# Interface variants of an antibody Fv against the anti-sigma F factor antagonist

The starting design is an antibody Fv that sits against a strand, a helix and the adjoining loop of the anti-sigma F factor antagonist from Bacillota. All structures and binding effects described here come from computation, not experiment.

Target sequence: MSAMECELVGQSLIVRLSGELDLVAAARFKETVEELLDRRPIRHLYVNLSQVTFVDSAFLGSLFGRYRRISREGGRVGVIGVPPQVRSALELSGVFRTMEEFRTEEEALSAGGAGRGAGEGAV

Starting design: VH: QVQLVQSGAEVKKPGASVKVSCKGSGYTFEKYFIHWVRQAPGQRLEWIGEILNEVNSRYYNQKFKGRVTLTVDISASTAYMELSSLRSEDTAVYYCAREKKSDDGAYFYDVWGQGTLVTVSS VL: DVVMTQSPLSLPVTPGEPASISCRSSQSSFKDESEKRFNWYLQKPGQSPQLLIYGASNRASGVPDRFSGSGSGTDFTLKISRVEAEDVGVYYCMQGGGDVPTFGQGTKVEIK

Backbone model:
Amino acid sequence: MSAMECELVGQSLIVRLSGELDLVAAARFKETVEELLDRRPIRHLYVNLSQVTFVDSAFLGSLFGRYRRISREGGRVGVIGVPPQVRSALELSGVFRTMEEFRTEEEALSAGGAGRGAGEGAV
Amino acid sequence: QVQLVQSGAEVKKPGASVKVSCKGSGYTFEKYFIHWVRQAPGQRLEWIGEILNEVNSRYYNQKFKGRVTLTVDISASTAYMELSSLRSEDTAVYYCAREKKSDDGAYFYDVWGQGTLVTVSS
Amino acid sequence: DVVMTQSPLSLPVTPGEPASISCRSSQSSFKDESEKRFNWYLQKPGQSPQLLIYGASNRASGVPDRFSGSGSGTDFTLKISRVEAEDVGVYYCMQGGGDVPTFGQGTKVEIK
Repeated sequence: MSAMECELVGQSLIVRLSGELDLVAAARFKETVEELLDRRPIRHLYVNLSQVTFVDSAFLGSLFGRYRRISREGGRVGVIGVPPQVRSALELSGVFRTMEEFRTEEEALSAGGAGRGAGEGAV
Repeated sequence: QVQLVQSGAEVKKPGASVKVSCKGSGYTFEKYFIHWVRQAPGQRLEWIGEILNEVNSRYYNQKFKGRVTLTVDISASTAYMELSSLRSEDTAVYYCAREKKSDDGAYFYDVWGQGTLVTVSS
Repeated sequence: DVVMTQSPLSLPVTPGEPASISCRSSQSSFKDESEKRFNWYLQKPGQSPQLLIYGASNRASGVPDRFSGSGSGTDFTLKISRVEAEDVGVYYCMQGGGDVPTFGQGTKVEIK
């Protein structure tokens, strides 16, 4: 079984998921996120996986679908709190090569607000 | 028949909190956004926030700066608005409203609760 | 922030005569879908608001055809072809797009 909770903070959508993310979760994630993207000026998507026990290819495909939509419009996509039991699936699918990884929602939200560093010369 | 029924009037002191309930009936409660709107005496309607019941999605007017919390009890078909650190300026009638989306993509509040008067006085 | 401006704020009318209320928003709605996010509500004395017009021009269920809405972009109008005594109350425009859904100041319609 899986559960989903969403919170919009500024222009960042936090999606909190738990349980096993399979075909049903994939469809629900797509439908919910697409509806929210259509109704509000959401720029960034951060998916909290800290309570997730399993992911399959259907969910990962749904995640990449949202990634493509958001990044096409210049937004950021990240995953939060990736637990050990799903890390290999995310690595094999390319999540860490395409999306950002954060430890906490606070880190993700701070990056979204500070991620416009094109004019900064200092490291 | 779709209805939203709100809890009764409240009298509070500055600094307290209030929690207003909004019970829906006659429809699939969790499938629709519930919006909260208030109206101070003689003032315009002011939007507070929204919640999508099915996935507990929340979005707030920044004017309230973390003083408002929206929640849902799906099993009771009831939405709640809690407003903390009350001030005299928070004296208002608080409404809940159901948002509907038309087939051609319009969004509107088609059903409103009867309103809950919250009075904040020292 | 979006500012919604209604005109007039007070509208005394003679029964049977037409009435017109304008509403202007300070900026267009999200994704240039201003019409789909623009609504009119009526608050009769002692009652909660009720939907009158949605999507700029569509009458809500049960709303008489003497009410009509029009407009686009940032300028919207509500018209009542022949005002009746039951039409008294405060009329609010509302734009649901952008960061914060925003209501106009209200137009009080009353029988003179």

Binder residues carry the prefix HC (heavy chain) or LC (light chain), and unprefixed residues belong to the target. Numbering is sequential along each chain and follows no antibody scheme.

At the start, CDR-H2 runs beside the target strand, where HC V55 and HC R58 pair with the backbone around C6 and L8. At the end of the helix, R39 forms salt bridges with HC E50 and HC E99 and lies against HC F33 and HC Y107. HC E50 also reaches R40 in the loop, HC K101 pairs with E35, and LC F30 covers R39 through P41.

## The strand and the arginine pair

Design 1 introduces HC S57M + LC P101D. The serine, in CDR-H2, rests against C6, and the proline, in CDR-L3, only grazes R40. The pair is a large predicted gain for binding and becomes the current lead.

HC M57 spans C6, E7, L8, L13 and L36, while LC D101 forms a salt bridge with R40. Framework residue HC W47 also meets R40, and HC R58 loses its salt bridge to E5. Methionine probably fills a nonpolar patch between strands and helix that serine is too small to cover, while aspartate complements the arginine's charge. Their shares of the gain cannot be separated.

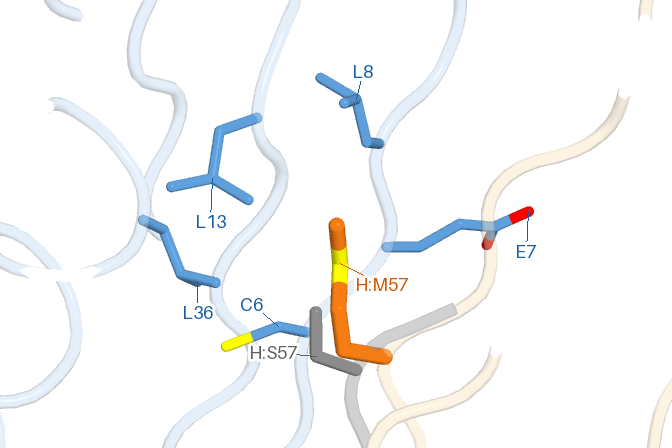
HC S57M, with the old side chain in gray, the new one in orange, and target residues C6, E7, L8, L13 and L36 in blue. Only one of the repeated predictions is pictured each time, with dashes for its possible hydrogen bonds; a bond that most other predictions lack is treated as absent in the text.

Design 2 makes the edit LC G98N in CDR-L3, where glycine hydrogen-bonds to R40 through its backbone. Predicted affinity is essentially unaltered, and the current lead stays. Asparagine makes the same bond, as is reasonable for a contact that needs no side chain.

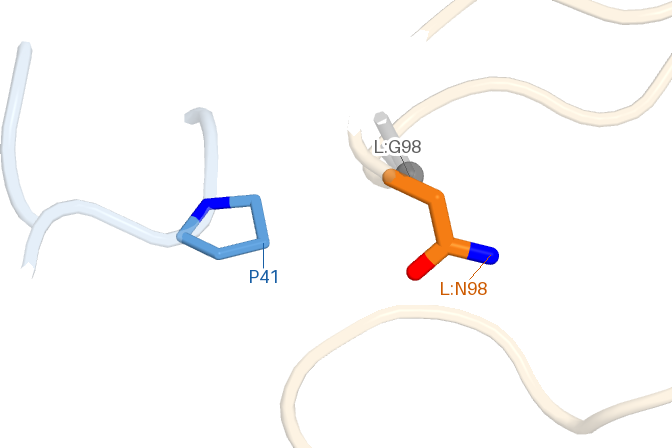
LC G98N beside target residue P41.

Design 3 combines HC V55T + LC D101E. The valine lies against M4 and C6 and pairs with the C6 backbone, and the aspartate bridges to R40. Following these edits, the binder is expected to hold the target about as tightly as the current lead, so neither is kept.

HC T55 retains the backbone bond but leans on T32, and LC E101 retains the salt bridge. Hydrogen bonds appear from HC E54 to R28 and from LC R37 to the R39 backbone. Preserving the branched shape at one site and the charge at the other seems sufficient.

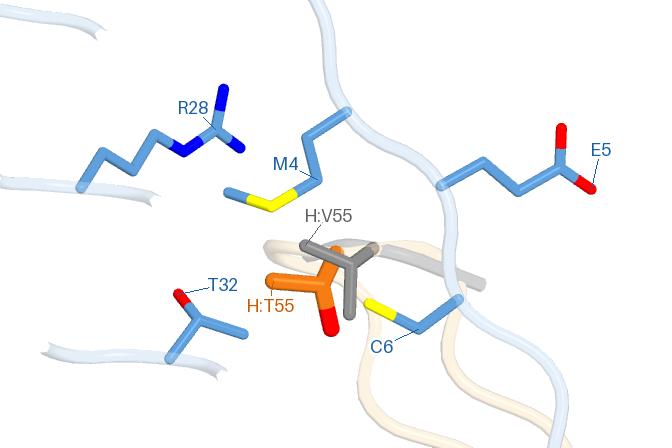
HC V55T with target residues M4, E5, C6, R28 and T32.

Design 4 places HC E50H in CDR-H2, replacing a glutamate that forms salt bridges with both R39 and R40. The edit is a computed loss for binding and is dropped. Histidine offers a hydrogen bond to R40 but neither salt bridge. Although HC R58 no longer sits close to the like-charged R16, the missing negative charge between two arginines probably matters more.

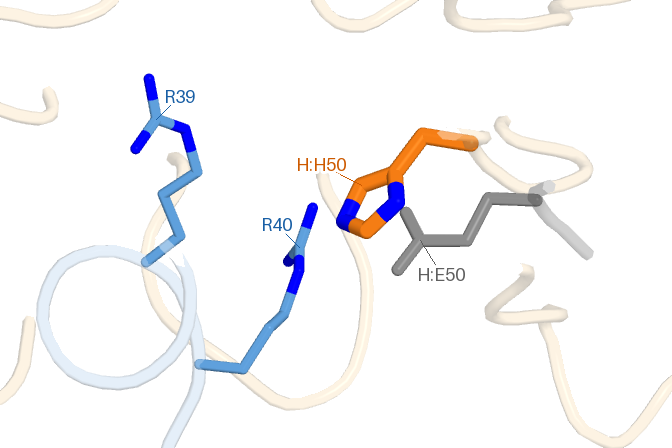
HC E50H with target residues R39 and R40.

## The helix and neighboring loops

Design 5 carries LC R37F + LC D99L. The CDR-L1 arginine hydrogen-bonds to the D38 backbone, and the CDR-L3 aspartate makes only glancing contact with Q11, R40 and P41. Predicted affinity is improved, and this design becomes the current lead.

LC F37 lies against R39, and LC L99 against Q11 and P41. Both edits trade a charged group for nonpolar surface, which may suit the proline ring and the hydrocarbon portions of the nearby side chains. Neither can be credited alone.

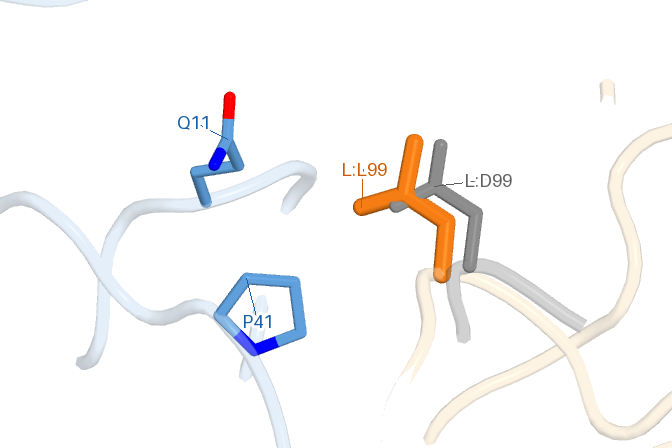
LC D99L with target residues Q11 and P41.

Design 6 carries HC K101H + LC F37A. The CDR-H3 lysine forms a salt bridge with E35, and the phenylalanine contacts R39. With these edits, the binder is predicted to bind far less tightly, and the current lead stands.

No reliable bound arrangement emerges, so new contacts cannot be described. A shorter, mostly neutral histidine would likely give up the salt bridge, and alanine cannot cover R39 as a ring does. Weakening two holds on the same helix may explain the size of the drop.

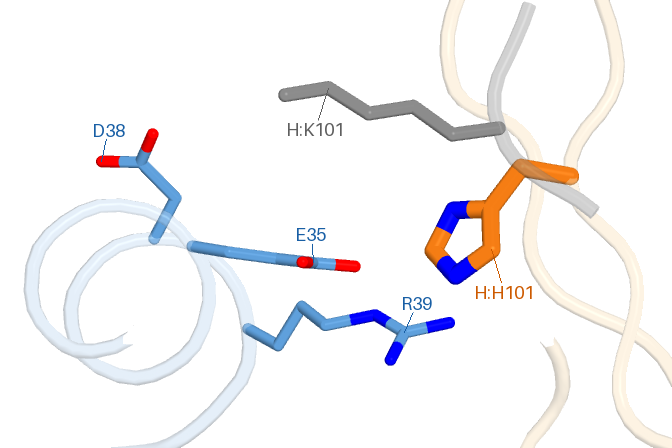
HC K101H with target residues E35, D38 and R39.

## CDR-H2 along the strand

Design 7 introduces HC N56H + HC R58L. In the current lead, the asparagine rests on E5 and the arginine only brushes C6 and L8. The pair is modelled as binding-neutral and is not retained. HC H56 makes marginal contact with C6, and HC L58 pairs with the L8 backbone. Neither side chain appears to carry much of the interface.

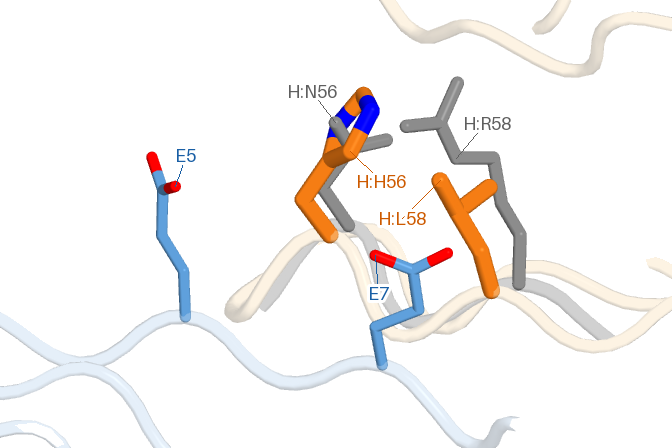
HC N56H + HC R58L with target residues E5 and E7.

Design 8 introduces HC V55Q + LC F37K. The valine contacts M4 and C6 and bonds to the C6 backbone, while the phenylalanine lies on R39. Computed affinity is compromised, and both edits are set aside.

HC Q55 touches T32 in place of those strand contacts, and LC K37 scarcely reaches D38 and R39. HC N56 and HC R58 take up backbone bonds with C6, and the latter regains its salt bridge to E5. However, HC F33 loses contact with L36, and HC Y107 its hydrogen bond to E35. The long polar side chains may shift the fit at the helix's expense, though either edit could be responsible.

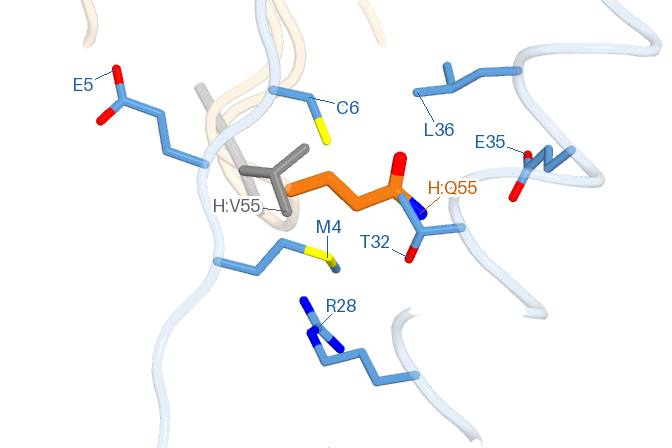
HC V55Q with target residues M4, E5, C6, R28, T32, E35 and L36.

## CDR-L3 beside the target loops

Design 9 makes the edit LC G98E, at the glycine whose backbone bonds to R40. The binder is expected to bind about as tightly as the current lead, which is retained. Glutamate keeps the backbone bond and adds no salt bridge, suggesting that an acid needs suitable geometry as well as proximity to exploit R40.

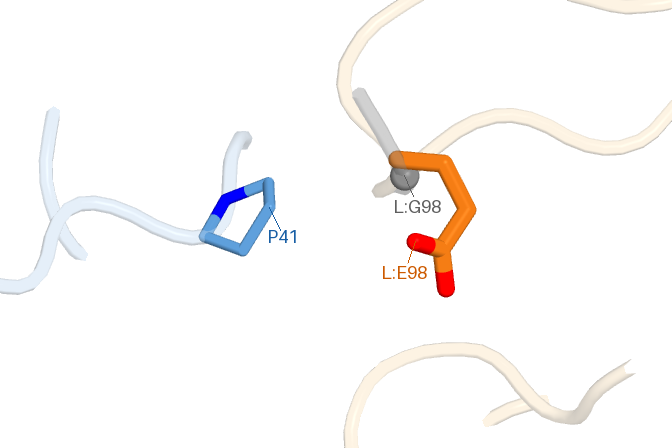
LC G98E beside target residue P41.

Design 10 makes the edit LC L99V, shortening the leucine that lies against Q11 and P41. It is binding-neutral in the prediction, and leucine stays. Valine only skims R40 and P41, so the leucine's particular contacts appear dispensable.

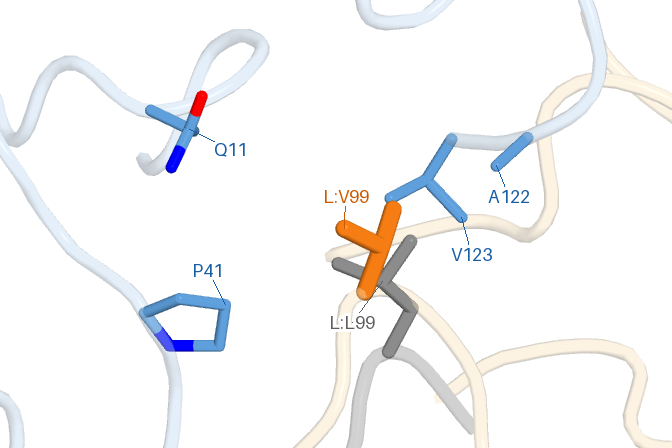
LC L99V with target residues Q11, P41, A122 and V123.

## The nonpolar patch and the helix end

Design 11 combines HC M57F + LC F37R. The methionine covers C6, E7, L8 and L36, and the phenylalanine contacts R39. Modelled affinity is about the same, and the current lead is unchanged.

HC F57 covers C6, L8, L13 and L36, LC R37 again bonds to the D38 backbone, and HC F33 loses contact with L36. The patch seems to accept either large hydrophobic residue. The result also cautions against treating LC F37 as essential, although opposing effects could cancel here.

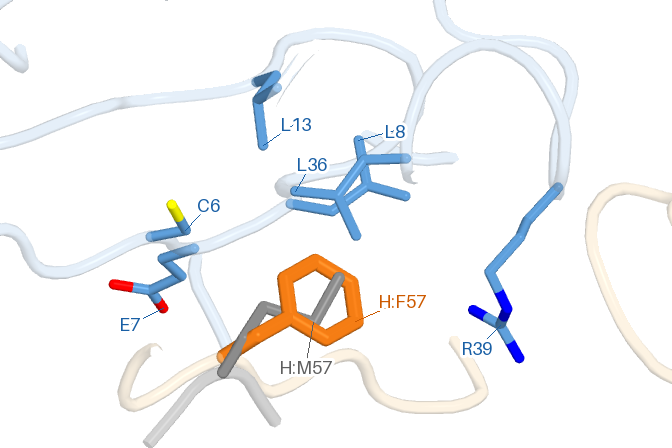
HC M57F with target residues C6, E7, L8, L13, L36 and R39.

Design 12 combines HC E50D + LC F30Y. The glutamate bridges R39 and R40, and the CDR-L1 phenylalanine lies across D38 through P41. After these edits, predicted binding roughly matches that of the current lead, and neither is adopted.

HC D50 keeps both salt bridges, which suggests that charge matters more than length here. LC Y30 hydrogen-bonds to the L37 backbone and still covers D38, R40 and P41. Its new bond may be offset by losing contact with R39, and by LC L99 leaving Q11.

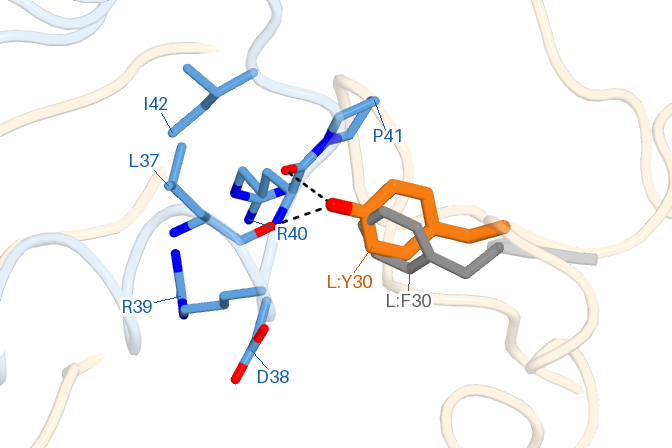
LC F30Y with target residues L37, D38, R39, R40, P41 and I42.

Design 13 combines HC E50Q + LC G98W. The glutamate pairs with both arginines, and the glycine backbone bonds to R40. Together the edits are a predicted loss for binding and are discarded.

HC Q50 is left with a hydrogen bond to R40, while LC W98 preserves the backbone bond. HC R58 gains a salt bridge to E5, and LC F30 loses contact with D38. As with histidine, removal of the charge at HC 50 is the likely cause, although the bulky tryptophan may contribute.

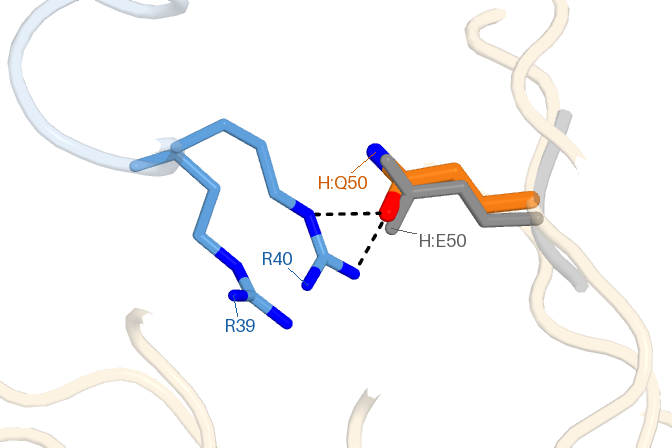
HC E50Q with target residues R39 and R40.

## Within the CDR loops

Design 14 places HC N53P in CDR-H2, where the asparagine has no consistent contact with the target. Predicted affinity is improved, and the edit enters the current lead.

Proline makes no consistent contact either, but HC Y59 gains a hydrogen bond to the G10 backbone. Direct contacts at the edited site therefore do not explain the result. Proline restricts backbone rotation and may favor a loop shape that fits the strand.

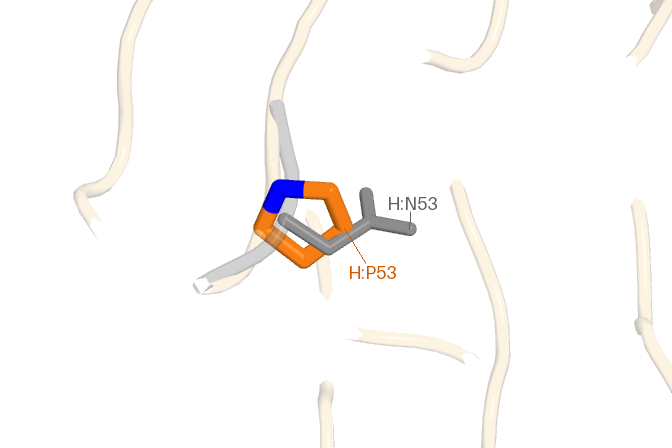
HC N53P, with no target residue near enough to be drawn.

Design 15 carries HC E99D + LC V100L. The CDR-H3 glutamate forms a salt bridge with R39, and the CDR-L3 valine lightly touches R40. The binder is expected to bind about as tightly as the current lead, so the edits are not kept. HC D99 preserves the salt bridge, LC L100 remains peripheral, and HC E50 fits less closely against R40. Again, a shorter acid appears adequate.

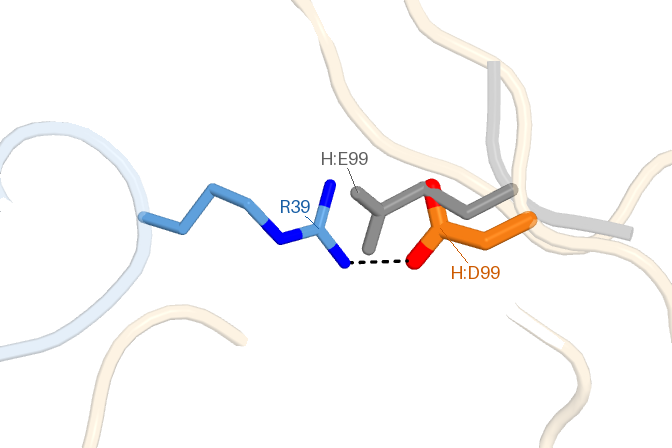
HC E99D with target residue R39.

## The whole interface

Design 14 is the best overall, with far stronger predicted binding than the start and a confidently modelled interface. It carries HC N53P + HC S57M + LC R37F + LC D99L + LC P101D.

Final design: VH: QVQLVQSGAEVKKPGASVKVSCKGSGYTFEKYFIHWVRQAPGQRLEWIGEILPEVNMRYYNQKFKGRVTLTVDISASTAYMELSSLRSEDTAVYYCAREKKSDDGAYFYDVWGQGTLVTVSS VL: DVVMTQSPLSLPVTPGEPASISCRSSQSSFKDESEKFFNWYLQKPGQSPQLLIYGASNRASGVPDRFSGSGSGTDFTLKISRVEAEDVGVYYCMQGGGLVDTFGQGTKVEIK

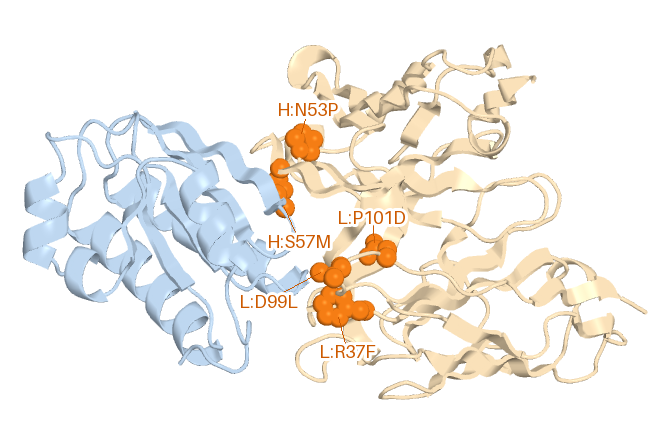
The final complex, with the target in pale blue, the binder in pale orange and side chains that differ from the start as orange spheres.

The predictions favor a binder that surrounds R39 and R40 with acids: HC 50 reaches both, HC 99 reaches R39, and LC 101 reaches R40. Either aspartate or glutamate appears to serve at each. The aromatic residues HC F33, HC W47, HC Y59, HC Y107, LC F30 and LC F37 line the same arginines, and HC K101 supplies a positive charge opposite E35.

Along the strand, the favored designs have methionine or phenylalanine at HC 57 over C6, L8 and L36, a compact branched residue at HC 55 that keeps the backbone pairing, and proline at HC 53. HC 56, HC 58 and LC 98 through LC 100 appear more tolerant, with leucine and valine comparable at LC 99.

The clearest change to avoid is neutralizing HC 50. The predictions also disfavor glutamine at HC 55 together with lysine at LC 37 and, most strongly, histidine at HC 101 together with alanine at LC 37, although that evidence applies only to the pairs.